Interviewer: The target is a glutaredoxin domain-containing protein from Chloroflexota, with the sequence: MPLTLVMINRTSGCPQSTLARRILDDLGVDYVEQHYDVDPAVRERLLRWTGFLSIPTLYVADGDPAQPISPPEPITPGTSPRGIDRGSMLTEPSTDQLLAWLRKHGLTRASEWVLG

The starting minibinder is: MSKEEEARKIARKYIRLGKLEKNKRKRELIFDLLADLLEYEGDLEEYLEEMENVLKDVMGEELAKRFVEEIRKVV

Computed backbone of the complex, before any changes:
């Protein structure tokens, strides 16, 4: 069964989400975008998973885009999920964090997103 | 000159300062971020702080800070 990469974003601009989208597009990685500002179910899941409305939040699913392939690894309540590899889920990553996480899940073979 | 023209002029300056003329990915990201900024209707300072953080990977911390400082003056 093919894996589905889901990115939770909002419909208005977000620099971190723009970077993530650019990376995914440049690497040819397919993904489905969900928007928490227009879909209450997405908002509820994002808040439950991150404790905030933290975007972009990326996760890997296999069949049901509402269900990560595994529960995201727990983090200390009240702390930021930013940049933490939670297995199936990654929130507000740096370029290097996103690339490593994508490679871990077999979604890209790229060794770098070359900036220079 | 319009806000858009001013912002693009500043971007070209920092593309030169950062020696990004031959790096299409970095140039396109910079202009994507500016296009989004010019249409952004939320908290402007929040957007600018996030943009600066993203641009640290693009042009380095010093230039990213300076770029955003100049952009702030025209938007």
């Amino acid at each position: 069964m093919p894996l589905t990469l889901v990115m939770i974003n909002r419909t208005s601009g977000c620099p971190q989400s723009t970077l993530a989208r650019r990376i995914l597009d440049d690497l040819g990685v397919d993904y489905v975008e969900q928007h928490y500002d227009v879909d209450p179910a997405v908002r509820e899941r994002l808040l439950r998973w991150t404790g905030f409305l933290s975007i972009p939040t990326l996760y890997v699913a296999d069949g049901d885009p509402a269900q990560p392939i595994s529960p995201p690894e727990p983090i200390t309540p009240g702390t930021s999920p930013r940049g933490i590899d939670r297995g199936s889920m990654l929130t507000e990553p740096s370029t290097d964090q996103l690339l490593a996480w994508l490679r871990k899940h077999g979604l890209t073979r790229a060794s770098e997103w070359v900036l220079g | 000159m319009s806000k858009e023209e001013e912002a693009r002029k500043i971007a070209r300056k920092y593309i030169r300062l950062g020696k990004l003329e031959k790096n299409k990915r970095k140039r396109e990201l910079i202009f994507d971020l500016l296009a989004d900024l010019l249409e952004y209707e939320g908290d402007l300072e929040e957007y600018l702080e996030e943009m600066e953080n993203v641009l640290k990977d693009v042009m380095g911390e010093e230039l990213a800070k300076r770029f955003v400082e100049e952009i702030r003056k025209v938007v």

Designer: Every structure and outcome here is computed, and none rests on a binding measurement.

Interviewer: The first round combines N23L and R25E. Binder N23, in a loop, contacts target L115 and G116, while R25, on helix 2, touches target W113 and forms a salt bridge with D26. Do the edits improve predicted binding?

Designer: No, it stays roughly where it was, so the starting design remains the template. L23 finds no lasting contact, and E25 puts a negative charge near target D26. The original contacts seem dispensable.

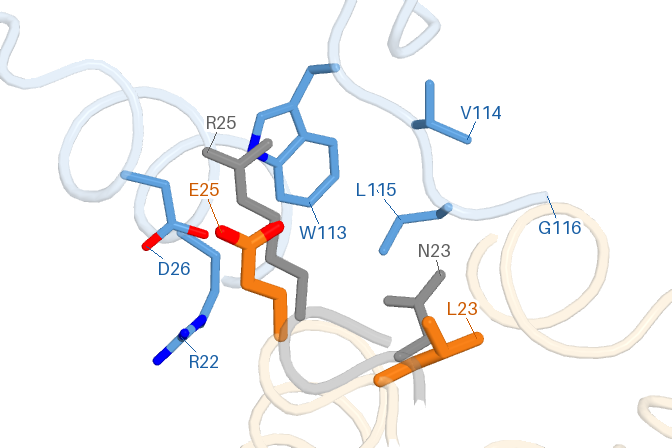
R25E and N23L near target D26, W113 and L115, with old side chains gray, new ones orange and target residues blue. Each close-up shows one of several predicted models, with close polar atoms joined by dashes; only those that persist from model to model count as bonds in the text.

Interviewer: Binder Y47, on helix 3, rests against target G13 and P15. Evaluate Y47D: better, worse or equivalent?

Designer: A far worse binder in the prediction, with no reliable placement on the target. A small, charged aspartate probably cannot replace an aromatic ring against proline.

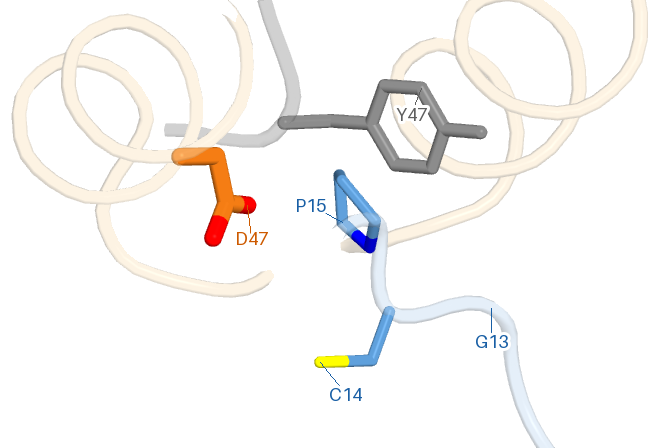
Y47D beside target G13, C14 and P15.

Interviewer: If that same tyrosine took the edit Y47R, would you expect a stronger or weaker binder?

Designer: Much weaker, again without a trustworthy modelled complex. Both charges fare badly, suggesting that this spot needs the ring's broad, uncharged surface.

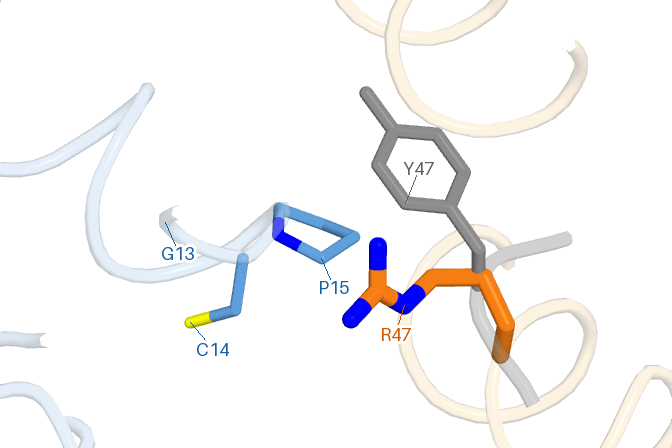
Y47R beside target G13, C14 and P15.

Interviewer: Binder D36, on helix 2, hydrogen-bonds to target T18, and D57, on helix 3, grazes target L115. What is your verdict on D36E with D57Q?

Designer: Favourable: predicted binding goes up, and this becomes the template. E36 keeps the T18 bond, lies against target G13 and C14, and hydrogen-bonds to the C14 backbone. Q57 bonds to target T95, while binder Y47 leaves G13. Glutamate's extra carbon plausibly brings the backbone within reach, though either edit could be responsible.

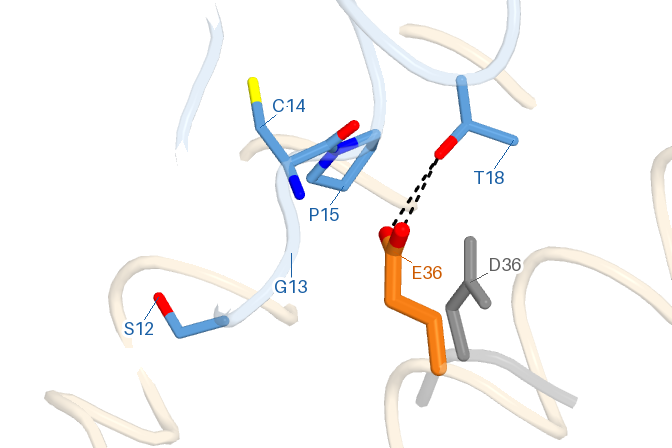
D36E with target G13, C14 and T18.

Interviewer: Binder L33, on helix 2, sits against target P15 and T18. Is L33P tolerated without loss of predicted affinity?

Designer: No, the predicted loss is large, and the binder has no dependable position. Proline lacks a backbone NH, so it likely disrupts the helix besides removing leucine's hydrophobic contact.

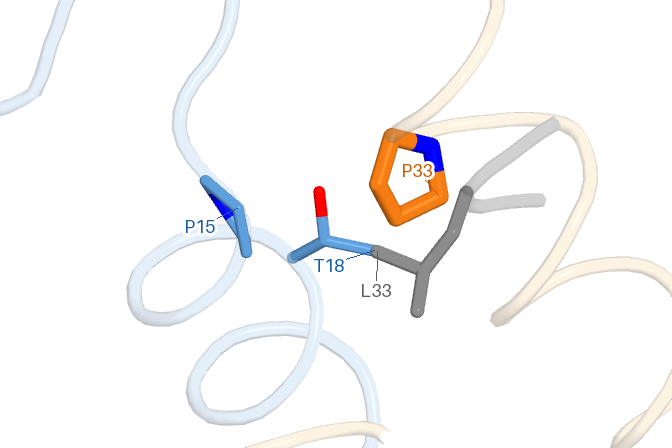
L33P next to target P15 and T18.

Interviewer: Binder E36 bonds to target C14 and T18, and Q57 to target T95. Do E36K and Q57T make the modelled binder stick better?

Designer: No, they make predicted binding worse. K36 touches target G13 but loses those hydrogen bonds and brings positive charge near target R21. T57 only brushes target L115. Lysine cannot accept hydrogen bonds as glutamate does, which may explain part of the drop.

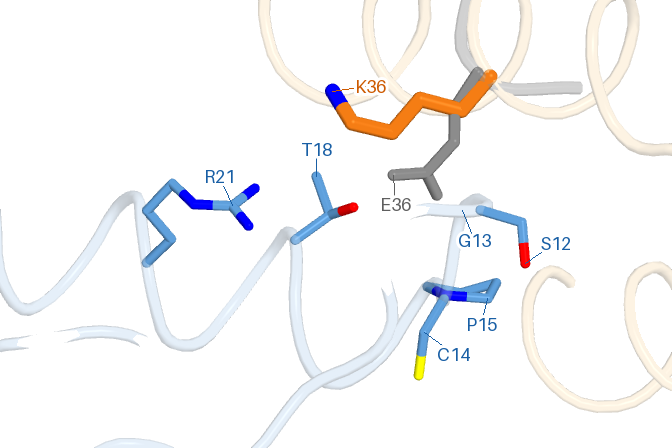
E36K among target G13, C14, T18 and R21.

Interviewer: Binder L29, on helix 2, meets target L19 and R22. How do you rate L29M?

Designer: Equivalent in the prediction, so the template stays. M29 keeps those contacts and reaches target L115, but binder E28 loses its salt bridge to R22, and binder N23 and R25 lose bonds to the target backbone. The gains and losses may cancel.

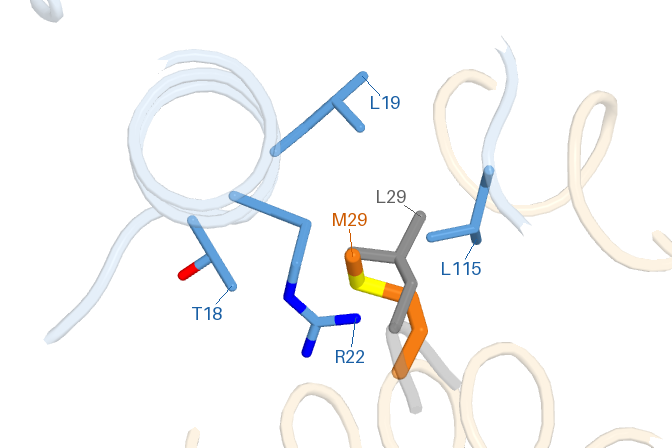
L29M with target L19, R22 and L115.

Interviewer: Binder D32, on helix 2, forms a salt bridge with target R22, and V54, on helix 3, covers target P15, Q16 and L19. With D32P and V54N, stronger or weaker?

Designer: Far weaker by prediction, with no credible docking. Proline removes the charge and may bend the helix, while asparagine puts a polar group on a largely hydrophobic patch. Either could be enough.

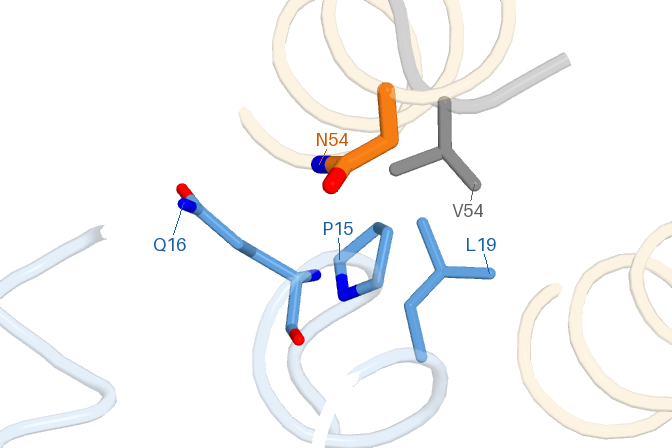
V54N facing target P15, Q16 and L19.

Interviewer: Binder R25 pairs with target D26 and bonds to the V114 backbone, while L29 contacts target L19 and R22. Your verdict on R25H with L29T?

Designer: Favourable; predicted binding rises, and both edits enter the template. H25 nestles against target D26, W113 and V114, while T29 only skims target L19, R22 and W113. Binder Q57 gains a bond to the target T95 backbone, and binder E28 now lies near the like-charged D26. Smaller side chains may let the helix settle differently, but the contacts do not clearly explain the gain.

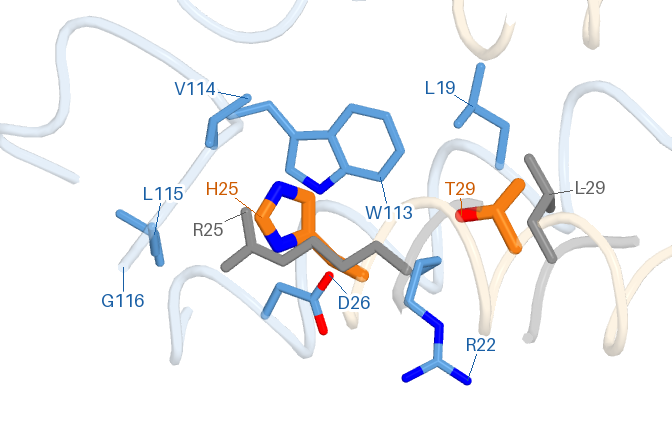
R25H and L29T near target L19, R22, D26, W113 and V114.

Interviewer: Binder K26, on helix 2, grazes target V114. E50, on helix 3, touches target P15 and hydrogen-bonds to Q16. Are K26L and E50Y tolerated?

Designer: No, predicted affinity falls sharply, and the arrangement of the complex is uncertain. A bulky tyrosine might crowd the P15 region, but K26L could also contribute.

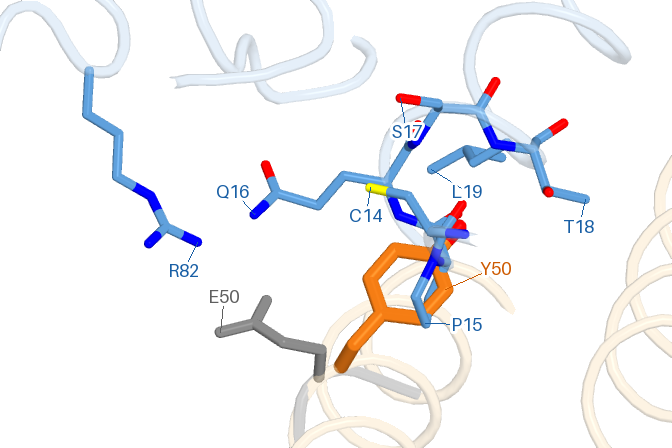
E50Y laid onto the earlier design's pose, near target P15 and Q16.

Interviewer: Binder E36 bonds to target C14 and T18, and E50 contacts target P15 and Q16. Do E36Y and E50G help predicted binding?

Designer: No, they make it far worse, leaving no convincing bound structure. Tyrosine probably cannot reproduce the carboxylate's hydrogen bonds, and glycine removes a side chain and tends to loosen helices.

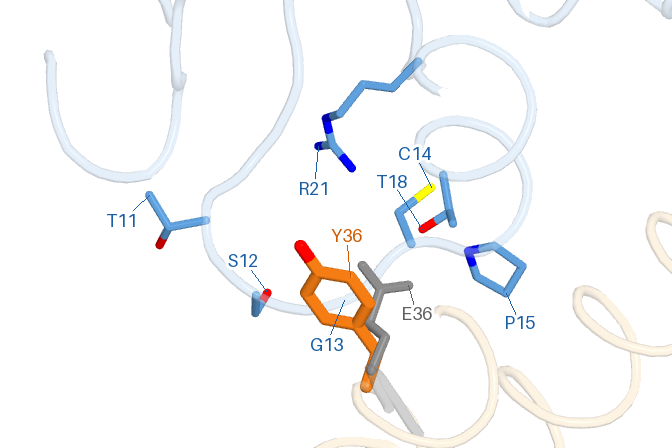
E36Y beside target G13, C14 and T18.

Interviewer: Binder E28, on helix 2, forms a salt bridge with target R22 and lies near target D26. Evaluate E28L.

Designer: A better binder, as predicted, and the new template. L28 still rests on R22, and binder H25 shifts from target W113 and V114 onto R22 and I23. Leucine can cover arginine's hydrocarbon stem without repelling D26, which apparently outweighs the lost salt bridge.

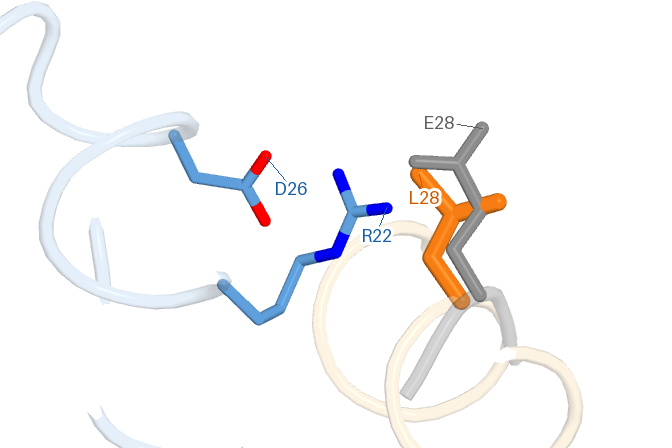
E28L with target R22 and D26.

Interviewer: Binder E50 now touches just target P15. Would E50M give a stronger or weaker binder?

Designer: Weaker, the prediction says. M50 still touches P15, and binder M51 joins it, while binder H25 slips from target R22 and I23 toward W113. The local contacts offer no clear explanation.

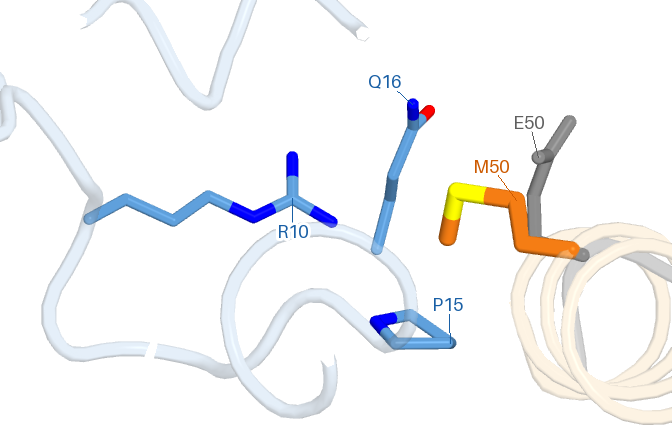
E50M near target R10, P15 and Q16.

Interviewer: Binder H25 contacts target R22 and I23 and hydrogen-bonds to D26, while L28 lies on R22. What is the verdict on H25E with L28D?

Designer: Strongly unfavourable; predicted binding drops a long way. D28 makes a salt bridge with R22, but E25 sits against the negative D26. Added acid near D26 is a plausible cause, although E25 was tolerated in the first round, so it may not act alone.

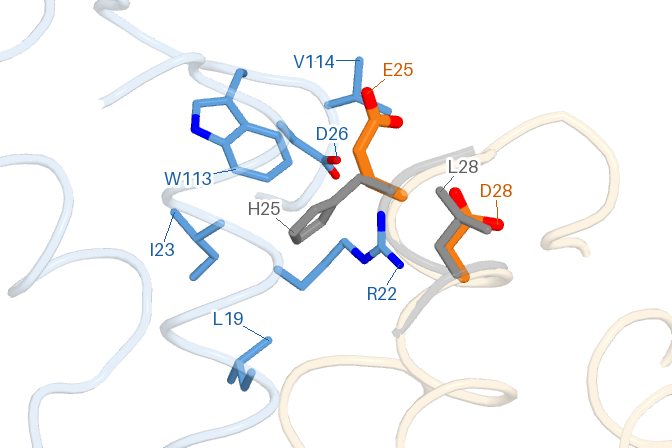
H25E and L28D near target R22, I23, D26 and W113.

Interviewer: Binder L28 touches target R22, and L33 touches target P15 and T18. Does predicted affinity survive L28M with L33Y?

Designer: No, it falls steeply. Both keep their partners, and Y33 adds a hydrogen bond to the P15 backbone, but binder E36 loses its bond to target C14. The larger ring may displace that glutamate, though M28 cannot be ruled out.

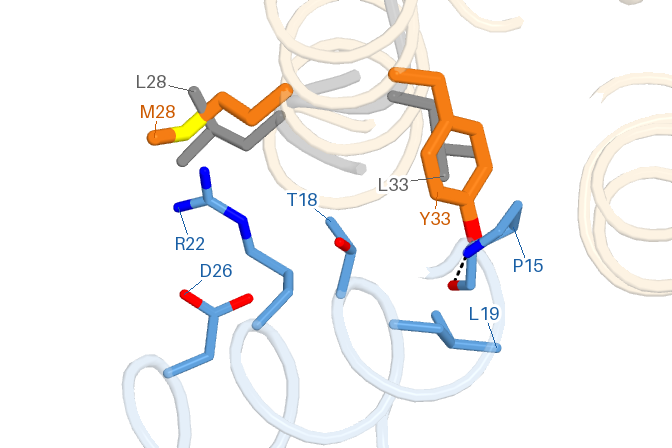
L33Y and L28M with target P15, T18 and R22.

Interviewer: Binder E36 touches target G13 and bonds to C14 and T18. Does E36T alone make the modelled binder stick better?

Designer: No, predicted binding is far worse. T36 keeps only the G13 contact. Threonine is short and uncharged, so this single edit suggests that glutamate's reach and hydrogen bonding matter greatly.

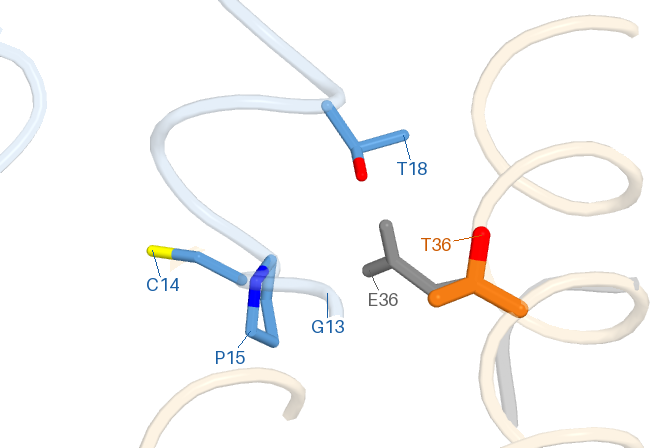
E36T beside target G13, C14 and T18.

Interviewer: Binder Y40, in a loop, lies against target S12 and G13, and E50 against target P15. How do you assess Y40P with E50G?

Designer: A worse binder in the model. P40 has no persistent contact, G50 hardly reaches P15, and binder Q57 loses its bond to the target T95 backbone. A new salt bridge between binder E46 and target R10 apparently fails to offset the lost packing.

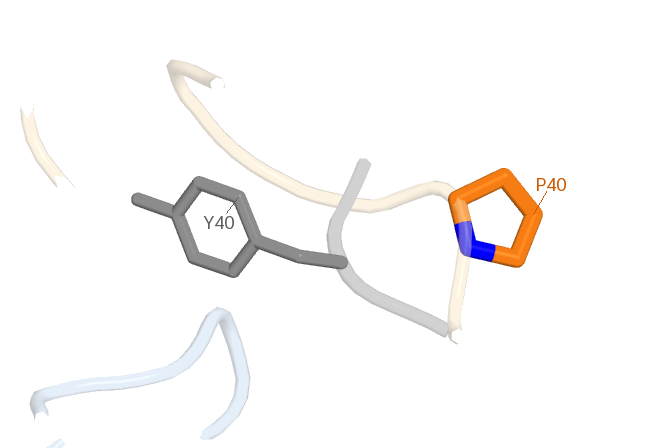
Y40P with the old binder laid onto the new pose, where no target residue is close enough to be drawn.

Interviewer: Binder L28 rests on target R22, and T29 lightly touches target L19 and R22. With L28D and T29L, stronger or weaker?

Designer: Predicted to be much weaker. D28 forms a salt bridge with R22, L29 contacts target T18, L19 and R22, and binder H25 leaves R22 and I23 for target W113. Both designs carrying D28 fare badly, which casts suspicion on the aspartate, though it never appears alone.

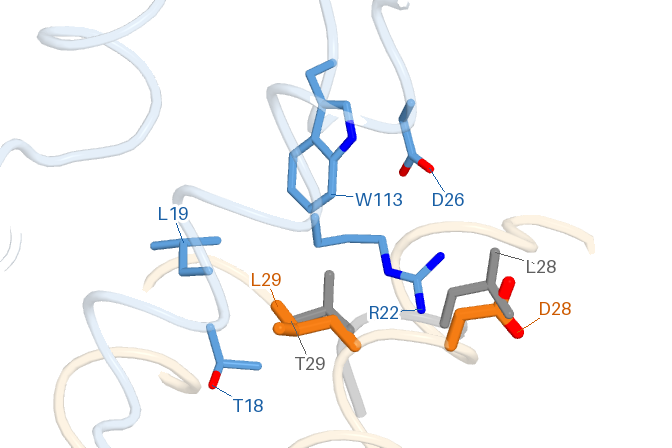
T29L and L28D near target T18, L19, R22 and D26.

Interviewer: Which design comes out best overall?

Designer: The template carrying R25H, E28L, L29T, D36E and D57Q. It is predicted to bind far better than the start, with a confidently modelled interface. Its sequence is: MSKEEEARKIARKYIRLGKLEKNKHKRLTIFDLLAELLEYEGDLEEYLEEMENVLKQVMGEELAKRFVEEIRKVV

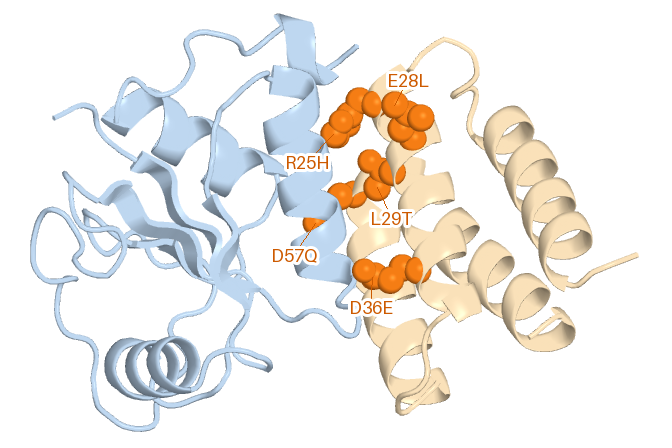
The whole final complex, with the target pale blue, the binder pale orange and side chains that differ from the start as orange spheres.

Interviewer: What does this target want from a binder?

Designer: The predictions favour glutamate at binder position 36, bonding to the target's C14 backbone and T18. Around target P15 they favour binder L33, Y47 and V54 for hydrophobic packing, and they prefer keeping E50, for unclear reasons. Binder Y40 covers target S12 and G13, and Q57 offers a neutral amide to target T95.

Near target R22 and D26, they favour binder D32 for the salt bridge, hydrophobic L28 against the arginine, and compact H25 and T29. The evidence for positions 25, 29, 32, 40, 54 and 57 rests largely on paired edits.

They disfavour charge at binder position 47, acids at 28, threonine, lysine or tyrosine at 36, proline within helix 2, and probably extra bulk at 33. An added salt bridge or hydrogen bond does not by itself mean better predicted binding.